Editing an antibody Fv against a Pseudovibrio gene 25-like lysozyme

The target was the gene 25-like lysozyme from Pseudovibrio: MVELEFRKALFQAIHAKSSLKPYLGDPLRVFDGVPRGAQLPYATLETLTTQLLTGHLEEGGRLNGSLGIYSRHSDRSQTLETLSLLNEVLEAGITPPSGLQVAGLTLTETSCRRLADGRTWYGRVKFSVLLQSVEP

The starting binder was an antibody Fv with these heavy and light variable domains: VH: QVQLVQSGAEVKKPGASVKVSCKASGYTSIDAHVHWVRQAPGQGLEWMGRIFIKNVQTKYAPRLQDRVTMTRDTSTSTVYMELSSLRSEDTAVYYCARELDDPSPYWGQGTTVTVSS VL: DVVMTQSPLSLPVTLGQPASISCKSSQSLVDVNGITFLNWFQQRPGQSPRRLIYWASNRDSGVPDRFSGSGSGTDFTLKISRVEAEDVGVYYCMQTLDDPYTFGQGTRLEIK

In silico complex, binder last:
Amino acid sequence: MVELEFRKALFQAIHAKSSLKPYLGDPLRVFDGVPRGAQLPYATLETLTTQLLTGHLEEGGRLNGSLGIYSRHSDRSQTLETLSLLNEVLEAGITPPSGLQVAGLTLTETSCRRLADGRTWYGRVKFSVLLQSVEP
Amino acid sequence: QVQLVQSGAEVKKPGASVKVSCKASGYTSIDAHVHWVRQAPGQGLEWMGRIFIKNVQTKYAPRLQDRVTMTRDTSTSTVYMELSSLRSEDTAVYYCARELDDPSPYWGQGTTVTVSS
Amino acid sequence: DVVMTQSPLSLPVTLGQPASISCKSSQSLVDVNGITFLNWFQQRPGQSPRRLIYWASNRDSGVPDRFSGSGSGTDFTLKISRVEAEDVGVYYCMQTLDDPYTFGQGTRLEIK
Repeated sequence: MVELEFRKALFQAIHAKSSLKPYLGDPLRVFDGVPRGAQLPYATLETLTTQLLTGHLEEGGRLNGSLGIYSRHSDRSQTLETLSLLNEVLEAGITPPSGLQVAGLTLTETSCRRLADGRTWYGRVKFSVLLQSVEP
Repeated sequence: QVQLVQSGAEVKKPGASVKVSCKASGYTSIDAHVHWVRQAPGQGLEWMGRIFIKNVQTKYAPRLQDRVTMTRDTSTSTVYMELSSLRSEDTAVYYCARELDDPSPYWGQGTTVTVSS
Repeated sequence: DVVMTQSPLSLPVTLGQPASISCKSSQSLVDVNGITFLNWFQQRPGQSPRRLIYWASNRDSGVPDRFSGSGSGTDFTLKISRVEAEDVGVYYCMQTLDDPYTFGQGTRLEIK
């Protein structure tokens, strides 16, 4: 399944980014489904969806996703630094699902704001990946 | 290409301190960890701790926590490991290893520290 | 501390023959994301250690394909499909799941 293969490759790429350890811990606090009592700061996969661009599943499609970062640092700097490193992970490339190749990757949104609790900084990066079949 | 060059061999008496340096040559990023690993003669490897160069965040092995200090000087691209209250069992080769986002860490050549009366 | 136990501790091998080294951990090395924090290192005589395998089965860049890692949870194996003279040295497994990082005792590989 394309989403599962991409998720696995994304998490592997994030865990290879050792400069994230001062921010997200060692091992990295990166989740798909935040555990109860998760220590801040952490990152999480928020959405991961596939949009078929043709009527044929094997011809590829567009994969859309977002990563969120939660931090209780006194200002936005920790969240922005973590976002910058995650942007580097995405821009360096993610191993494509079997039988596909990445035709393009776009960071479609990067944002950072303080949440309504007045204590938590929330960062987000959204990305879009155009996948196409590997030609024989 | 990055190379790590460590300071030369040292002979120390019990109770003294030693400070080993690890200098990166070539272009290096401050978004990197440096680990210290030691190896007593004829023995295996022991992880001593790590330092993140950018913000000097350290983590030490609990066995050594009271005696080890890791520091750095970004202007000279050098990391230091200082071990105090030396004992004969601290006789070892001390290695630094630089962990980058690259999958394979770079290792220094090792520094022999001998503790003898 | 996570205890890493290697076997055998000494492994004499004939050139061109396979070699297999076992490593066992006192706890699972798999994190919540399914990544296994087990590494294999080679230390040739008189040299610094060199990482061969990360995440139990991934070869580092420049490592010959005759080296392979396998295993899961607590049981891991490093295999050399055809031992060459340059493979002489000590091999260590190491876990990086929990601080402090810990190594196995080492396996000395020698050519008979």

The site consisted of target residues R7, F11, Q12, H15, A16, S18, S19, K21, P22, L85 and E88 in helices, and K17, D26, P27, V30, F31 and D32 in loops. Below, binder residues carry H: for the heavy chain or L: for the light chain, and residues without a prefix belong to the target. Numbering is sequential along each chain.

All structures and binding effects here were computed, and it would take experiments to confirm them. Each step was applied to the best design up to that point, called the parent sequence, and compared with it. The starting Fv could not be placed reliably on the target, so its contacts were unknown.

1. The first step combined D to H at position H:31 (CDR-H1), E to Q at position H:99 (CDR-H3) and N to F at position L:33 (CDR-L1). Predicted affinity for this variant went down. It removed two negative charges and added an aromatic ring to the light chain, but with no dependable binding mode before or after, the loss could not be traced to any one edit.

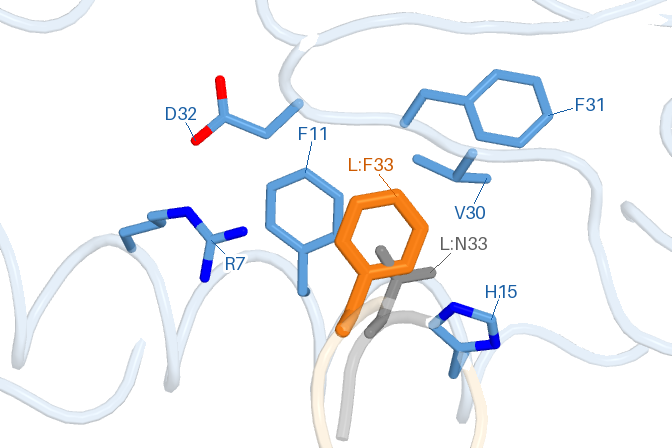
N to F at position L:33, with the old side chain in gray, the new one in orange, and target residues including F11, H15 and V30 in blue. In every panel, a dashed line is a polar contact in that particular model; some don't hold up in repeat predictions, and the text doesn't count them.

2. Next came D to S at position H:31, W to Y at position L:55 (CDR-L2) and L to Y at position L:97 (CDR-L3), none with known partners in the parent sequence. Binding-wise, the variant was predicted to be impaired. The new hydroxyl-bearing side chains did not settle the Fv on the target, and there were no reliable contacts to explain the drop.

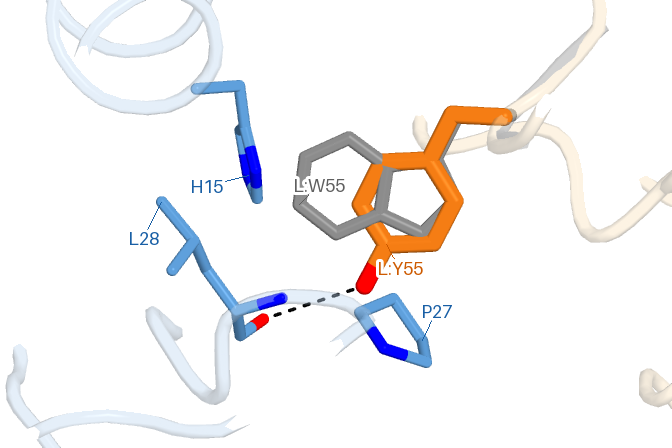
W to Y at position L:55 with target H15, P27 and L28, the old binder superimposed on the new pose.

3. This step changed L to I at position H:100 and D to P at position H:101, both in CDR-H3, along with D to E at position L:31 in CDR-L1. Computed affinity following these edits turned out lower, and the placement remained uncertain. Proline was chemically the most drastic change, removing a charge and restricting the backbone, but its effect was not isolated.

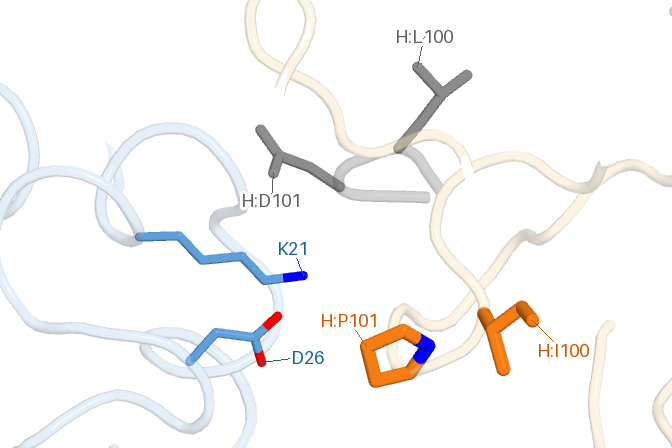
D to P at position H:101 and L to I at position H:100 with target K21 and D26, the old binder superimposed on the new pose.

4. A single edit followed in CDR-H2, Q to I at position H:57, again without known prior contacts. With isoleucine, the Fv was predicted to bind the target less tightly. Losing an amide capable of hydrogen bonding may have mattered, though neither model was trustworthy enough to show it.

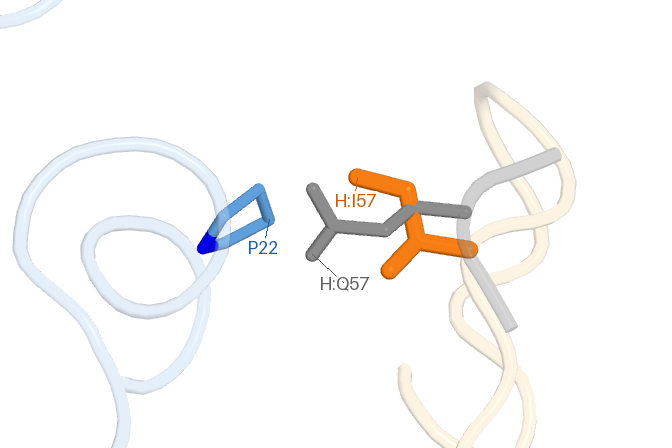
Q to I at position H:57, shown with target P22.

5. The CDR-L2 tryptophan was then edited alone, W to T at position L:55. For this edit, modelled binding to the target was lower. The binding mode stayed unresolved, so it was only an inference that the small threonine offered too little of the packing surface an indole ring provides.

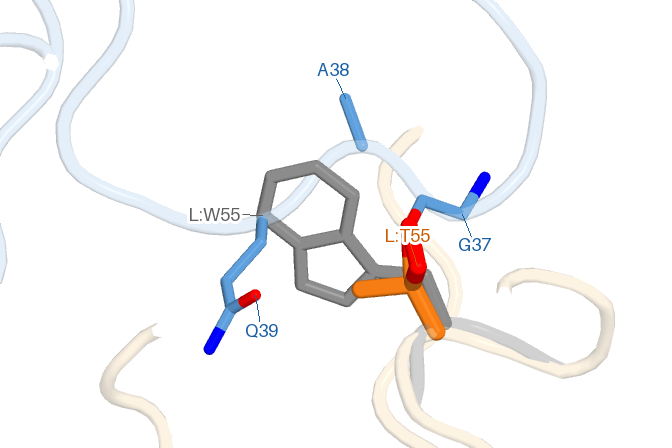
W to T at position L:55 with target G37, A38 and Q39, the old binder superimposed on the new pose.

6. The edit L to G at position H:100 removed a CDR-H3 side chain whose partners were unknown. Predicted affinity went up, and the variant became the parent sequence. The Fv now took a well-defined position, with the backbone of H:G100 hydrogen bonding to S18. A greasy leucine may have been a poor match for this polar spot, or may have held the loop in an unsuitable shape.

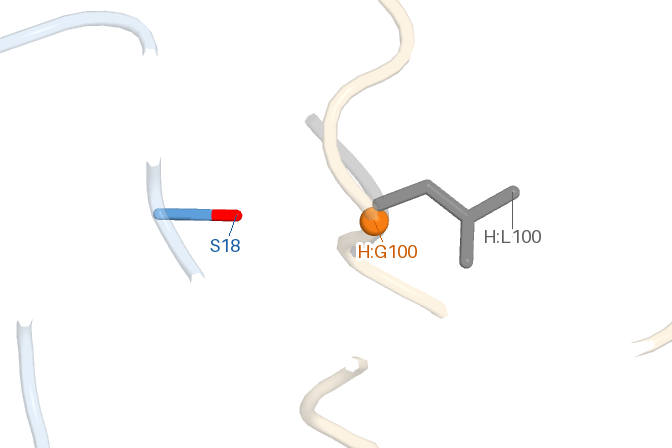
L to G at position H:100, shown with target S18.

7. In CDR-H2, N to D at position H:55 put a charge on a residue that only grazed P22. Binding-wise, the variant was severely impaired in the prediction, and it could no longer be placed reliably. Asparagine and aspartate have nearly the same shape, which suggested that the negative charge, or the loss of a hydrogen bond donor, was responsible.

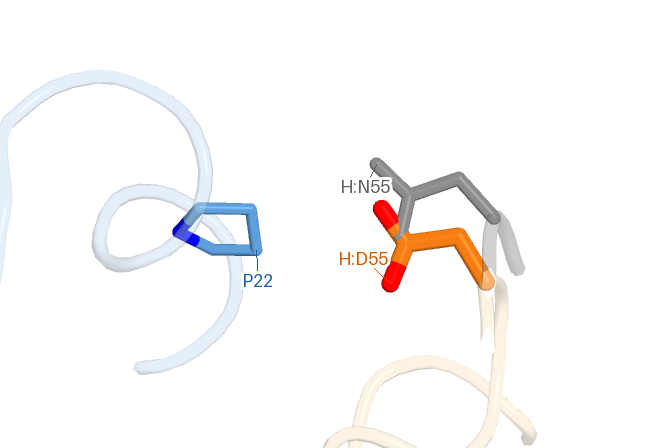
N to D at position H:55, shown with target P22.

8. Nearby, Q to E at position H:57 replaced a glutamine that lay against P22 and hydrogen bonded to its backbone. With glutamate, the Fv was expected to bind far less tightly, and its binding mode became uncertain. The backbone of a proline can only accept a hydrogen bond, so the likely problem was that a carboxylate could not donate one as the amide had.

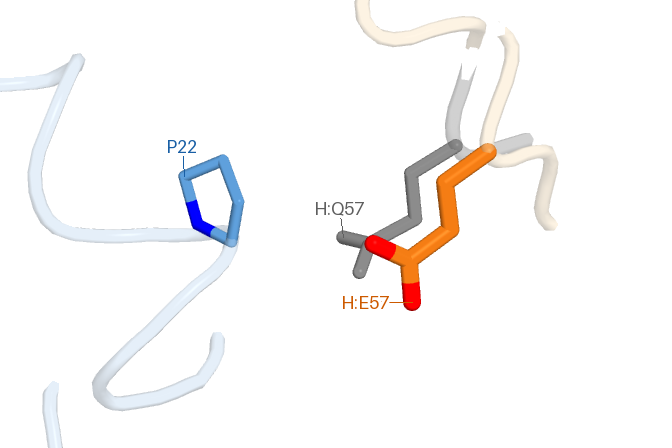
Q to E at position H:57, shown with target P22.

9. The asparagine at the edge of P22 was edited again, this time N to W at position H:55. Computed affinity following this edit turned out about the same, and the parent sequence was kept. The tryptophan rested against P22 and Y23, but H:R50 lost its packing with D26 and H:F52 lost its packing with S19. Gains and losses probably cancelled, and the position seemed to tolerate bulk much better than an acid.

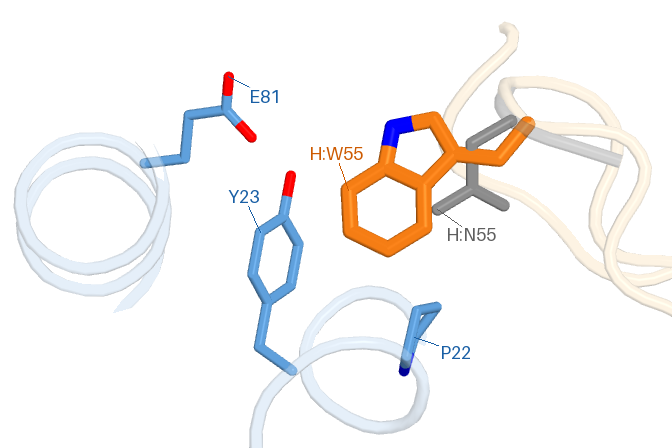
N to W at position H:55, shown with target P22, Y23 and E81.

10. The next edit was D to H at position H:101. This aspartate lay against K17 and formed a salt bridge with it, while hydrogen bonding to the backbone of S18 and S19 and to the S19 side chain. For the histidine variant, predicted binding was much lower, with no reliable placement. A larger, mostly neutral ring presumably could not replace a carboxylate that served both the lysine and the neighboring hydrogen bond donors.

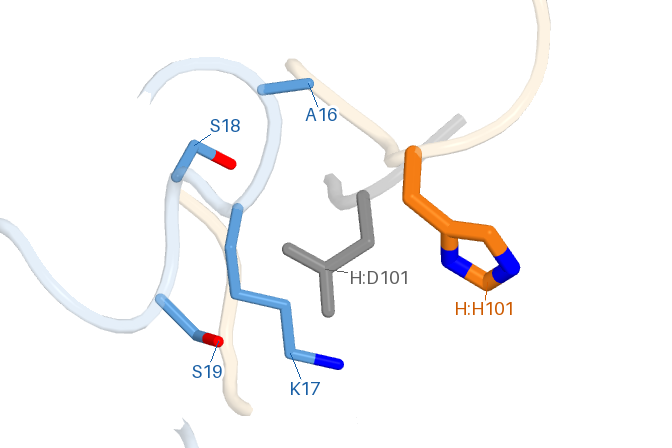
D to H at position H:101 with target A16, K17, S18 and S19, the variant superimposed on the earlier pose.

11. In CDR-L1, I to N at position L:35 replaced a side chain that leaned on target H15. Predicted affinity for the variant went down sharply, and the model lost its defined binding mode. The histidine ring probably favored a nonpolar partner here, since burying an amide is costly unless it finds hydrogen bonds.

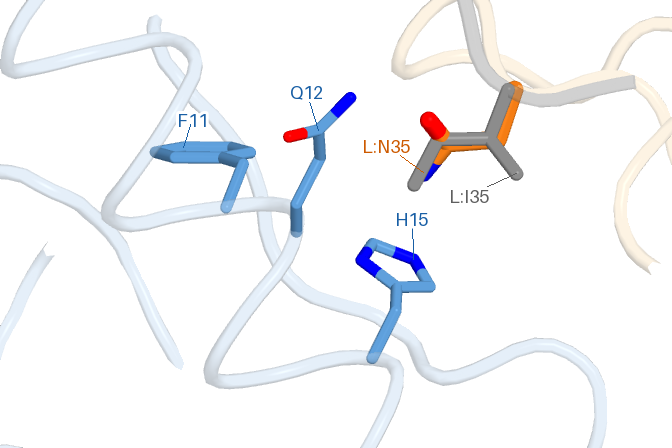
I to N at position L:35 with target F11, Q12 and H15, the variant superimposed on the earlier pose.

12. This step combined D to S at position H:101, N to I at position L:33 and L to Y at position L:97. The aspartate had engaged K17, S18 and S19. The asparagine had packed against F11 and H15 and hydrogen bonded to the V30 backbone, while the leucine had only brushed D26 and P27. Binding-wise, the variant was predicted to be greatly impaired, and no new contacts could be assigned. Lost polar interactions on both chains were a plausible cause, though the edits could not be separated.

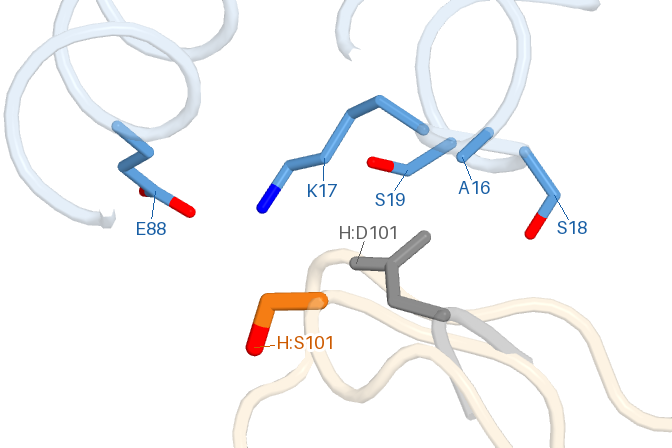
D to S at position H:101, shown with target A16, K17, S18, S19 and E88.

13. The edit N to Q at position L:33 lengthened by one methylene the residue contacting F11, H15 and the V30 backbone. Modelled affinity following this edit turned out far lower, and the Fv had no dependable position. Because the amide was retained, reach was the likely issue: glutamine may have been too long to fit against the rings and still bond to V30.

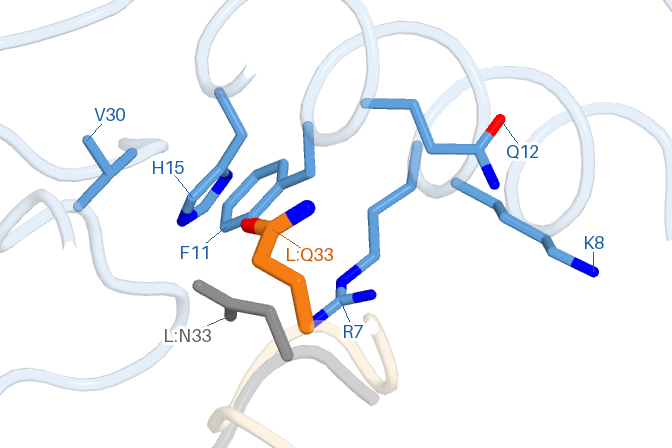
N to Q at position L:33 with target residues including F11, H15 and V30, the variant superimposed on the earlier pose.

14. Here D to Q at position H:101 came with I to R at position L:35 and L to W at position L:97. The old residues had contacted, respectively, K17 through S19, H15, and the fringes of D26 and P27. With these edits, the Fv was predicted to bind much less tightly, and its placement was again unclear. The result matched the single edits at H:101 and L:35, but said little about the tryptophan itself.

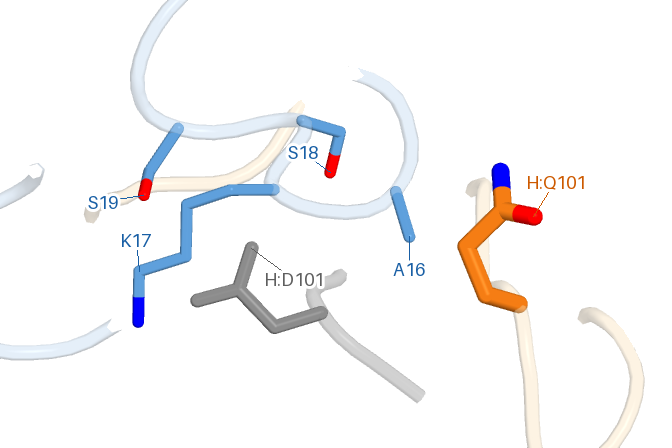
D to Q at position H:101 with target A16, K17, S18 and S19, the variant superimposed on the earlier pose.

15. In CDR-H1, D to R at position H:31 reversed the charge of a residue that sat against S19. For this edit, computed binding to the target was much higher, and the variant became the parent sequence. The arginine packed against L85 and formed a salt bridge with E88, and H:E99 gained a hydrogen bond to S18. Reaching this further helix apparently outweighed any repulsion from the nearby positive charge of K17.

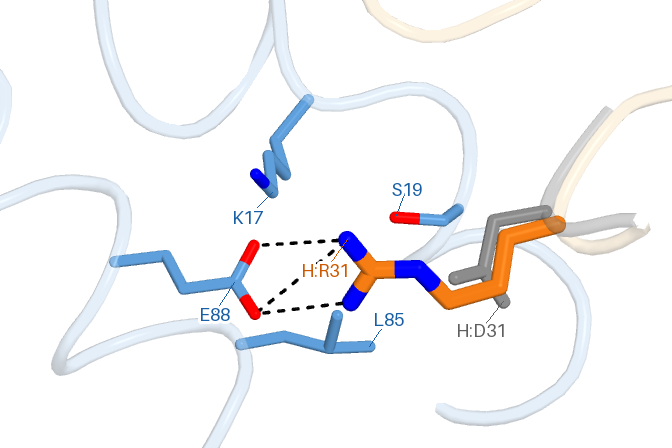
D to R at position H:31, shown with target K17, S19, L85 and E88.

16. This step combined G to E at position H:100, V to S at position L:32 (CDR-L1) and L to F at position L:97. In the parent sequence, the valine packed against F31, while the glycine only skimmed S18 and the leucine only skimmed P27. Predicted affinity went up, and all three edits were kept. The new residues made only marginal contact with those same partners, although H:R31 gained packing against S19. These contacts did not clearly explain the gain, and no single edit could be credited.

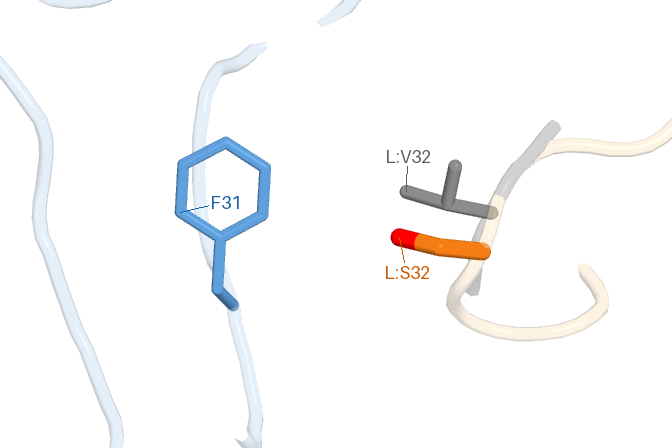
V to S at position L:32, shown with target F31.

The best design overall came from step 16 and differed from the start by carrying H:R31, H:E100, L:S32 and L:F97. It had a confidently modelled interface and far better predicted binding than the starting Fv.

Its sequence was: VH: QVQLVQSGAEVKKPGASVKVSCKASGYTSIRAHVHWVRQAPGQGLEWMGRIFIKNVQTKYAPRLQDRVTMTRDTSTSTVYMELSSLRSEDTAVYYCAREEDDPSPYWGQGTTVTVSS VL: DVVMTQSPLSLPVTLGQPASISCKSSQSLVDSNGITFLNWFQQRPGQSPRRLIYWASNRDSGVPDRFSGSGSGTDFTLKISRVEAEDVGVYYCMQTFDDPYTFGQGTRLEIK

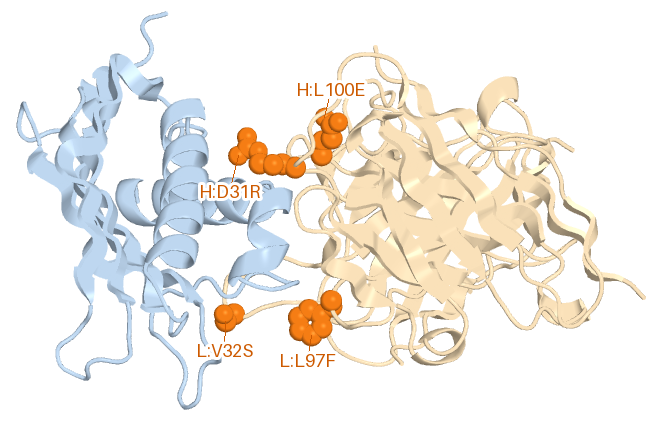
The whole final complex, with the target in pale blue, the binder in pale orange, and side chains that differ from the start as orange spheres.

On the heavy chain, the predictions favored well-placed charges: an aspartate at H:101 for K17, S18 and S19, and an arginine at H:31 to reach L85 and E88. Salt bridges from H:E99 to K21 and from H:R50 to D26 also featured, although neither was tested alone. Target P22 was surrounded by H:H33, H:F52 and H:Q57, where glutamine was preferred to isoleucine or glutamate.

On the light chain, the predictions favored a close fit around target H15, with a short amide at L:33 that also bonded to the V30 backbone, a nonpolar side chain at L:35 and a large aromatic at L:55. In the final model, L:F37 covered P27 and L:Y101 hydrogen bonded to D26.

The predictions argued against acids at H:55 or H:57, replacing the H:101 aspartate, lengthening L:33 or making L:35 polar. They also disfavored leucine at H:100, where glycine did better and glutamate was accommodated alongside other edits.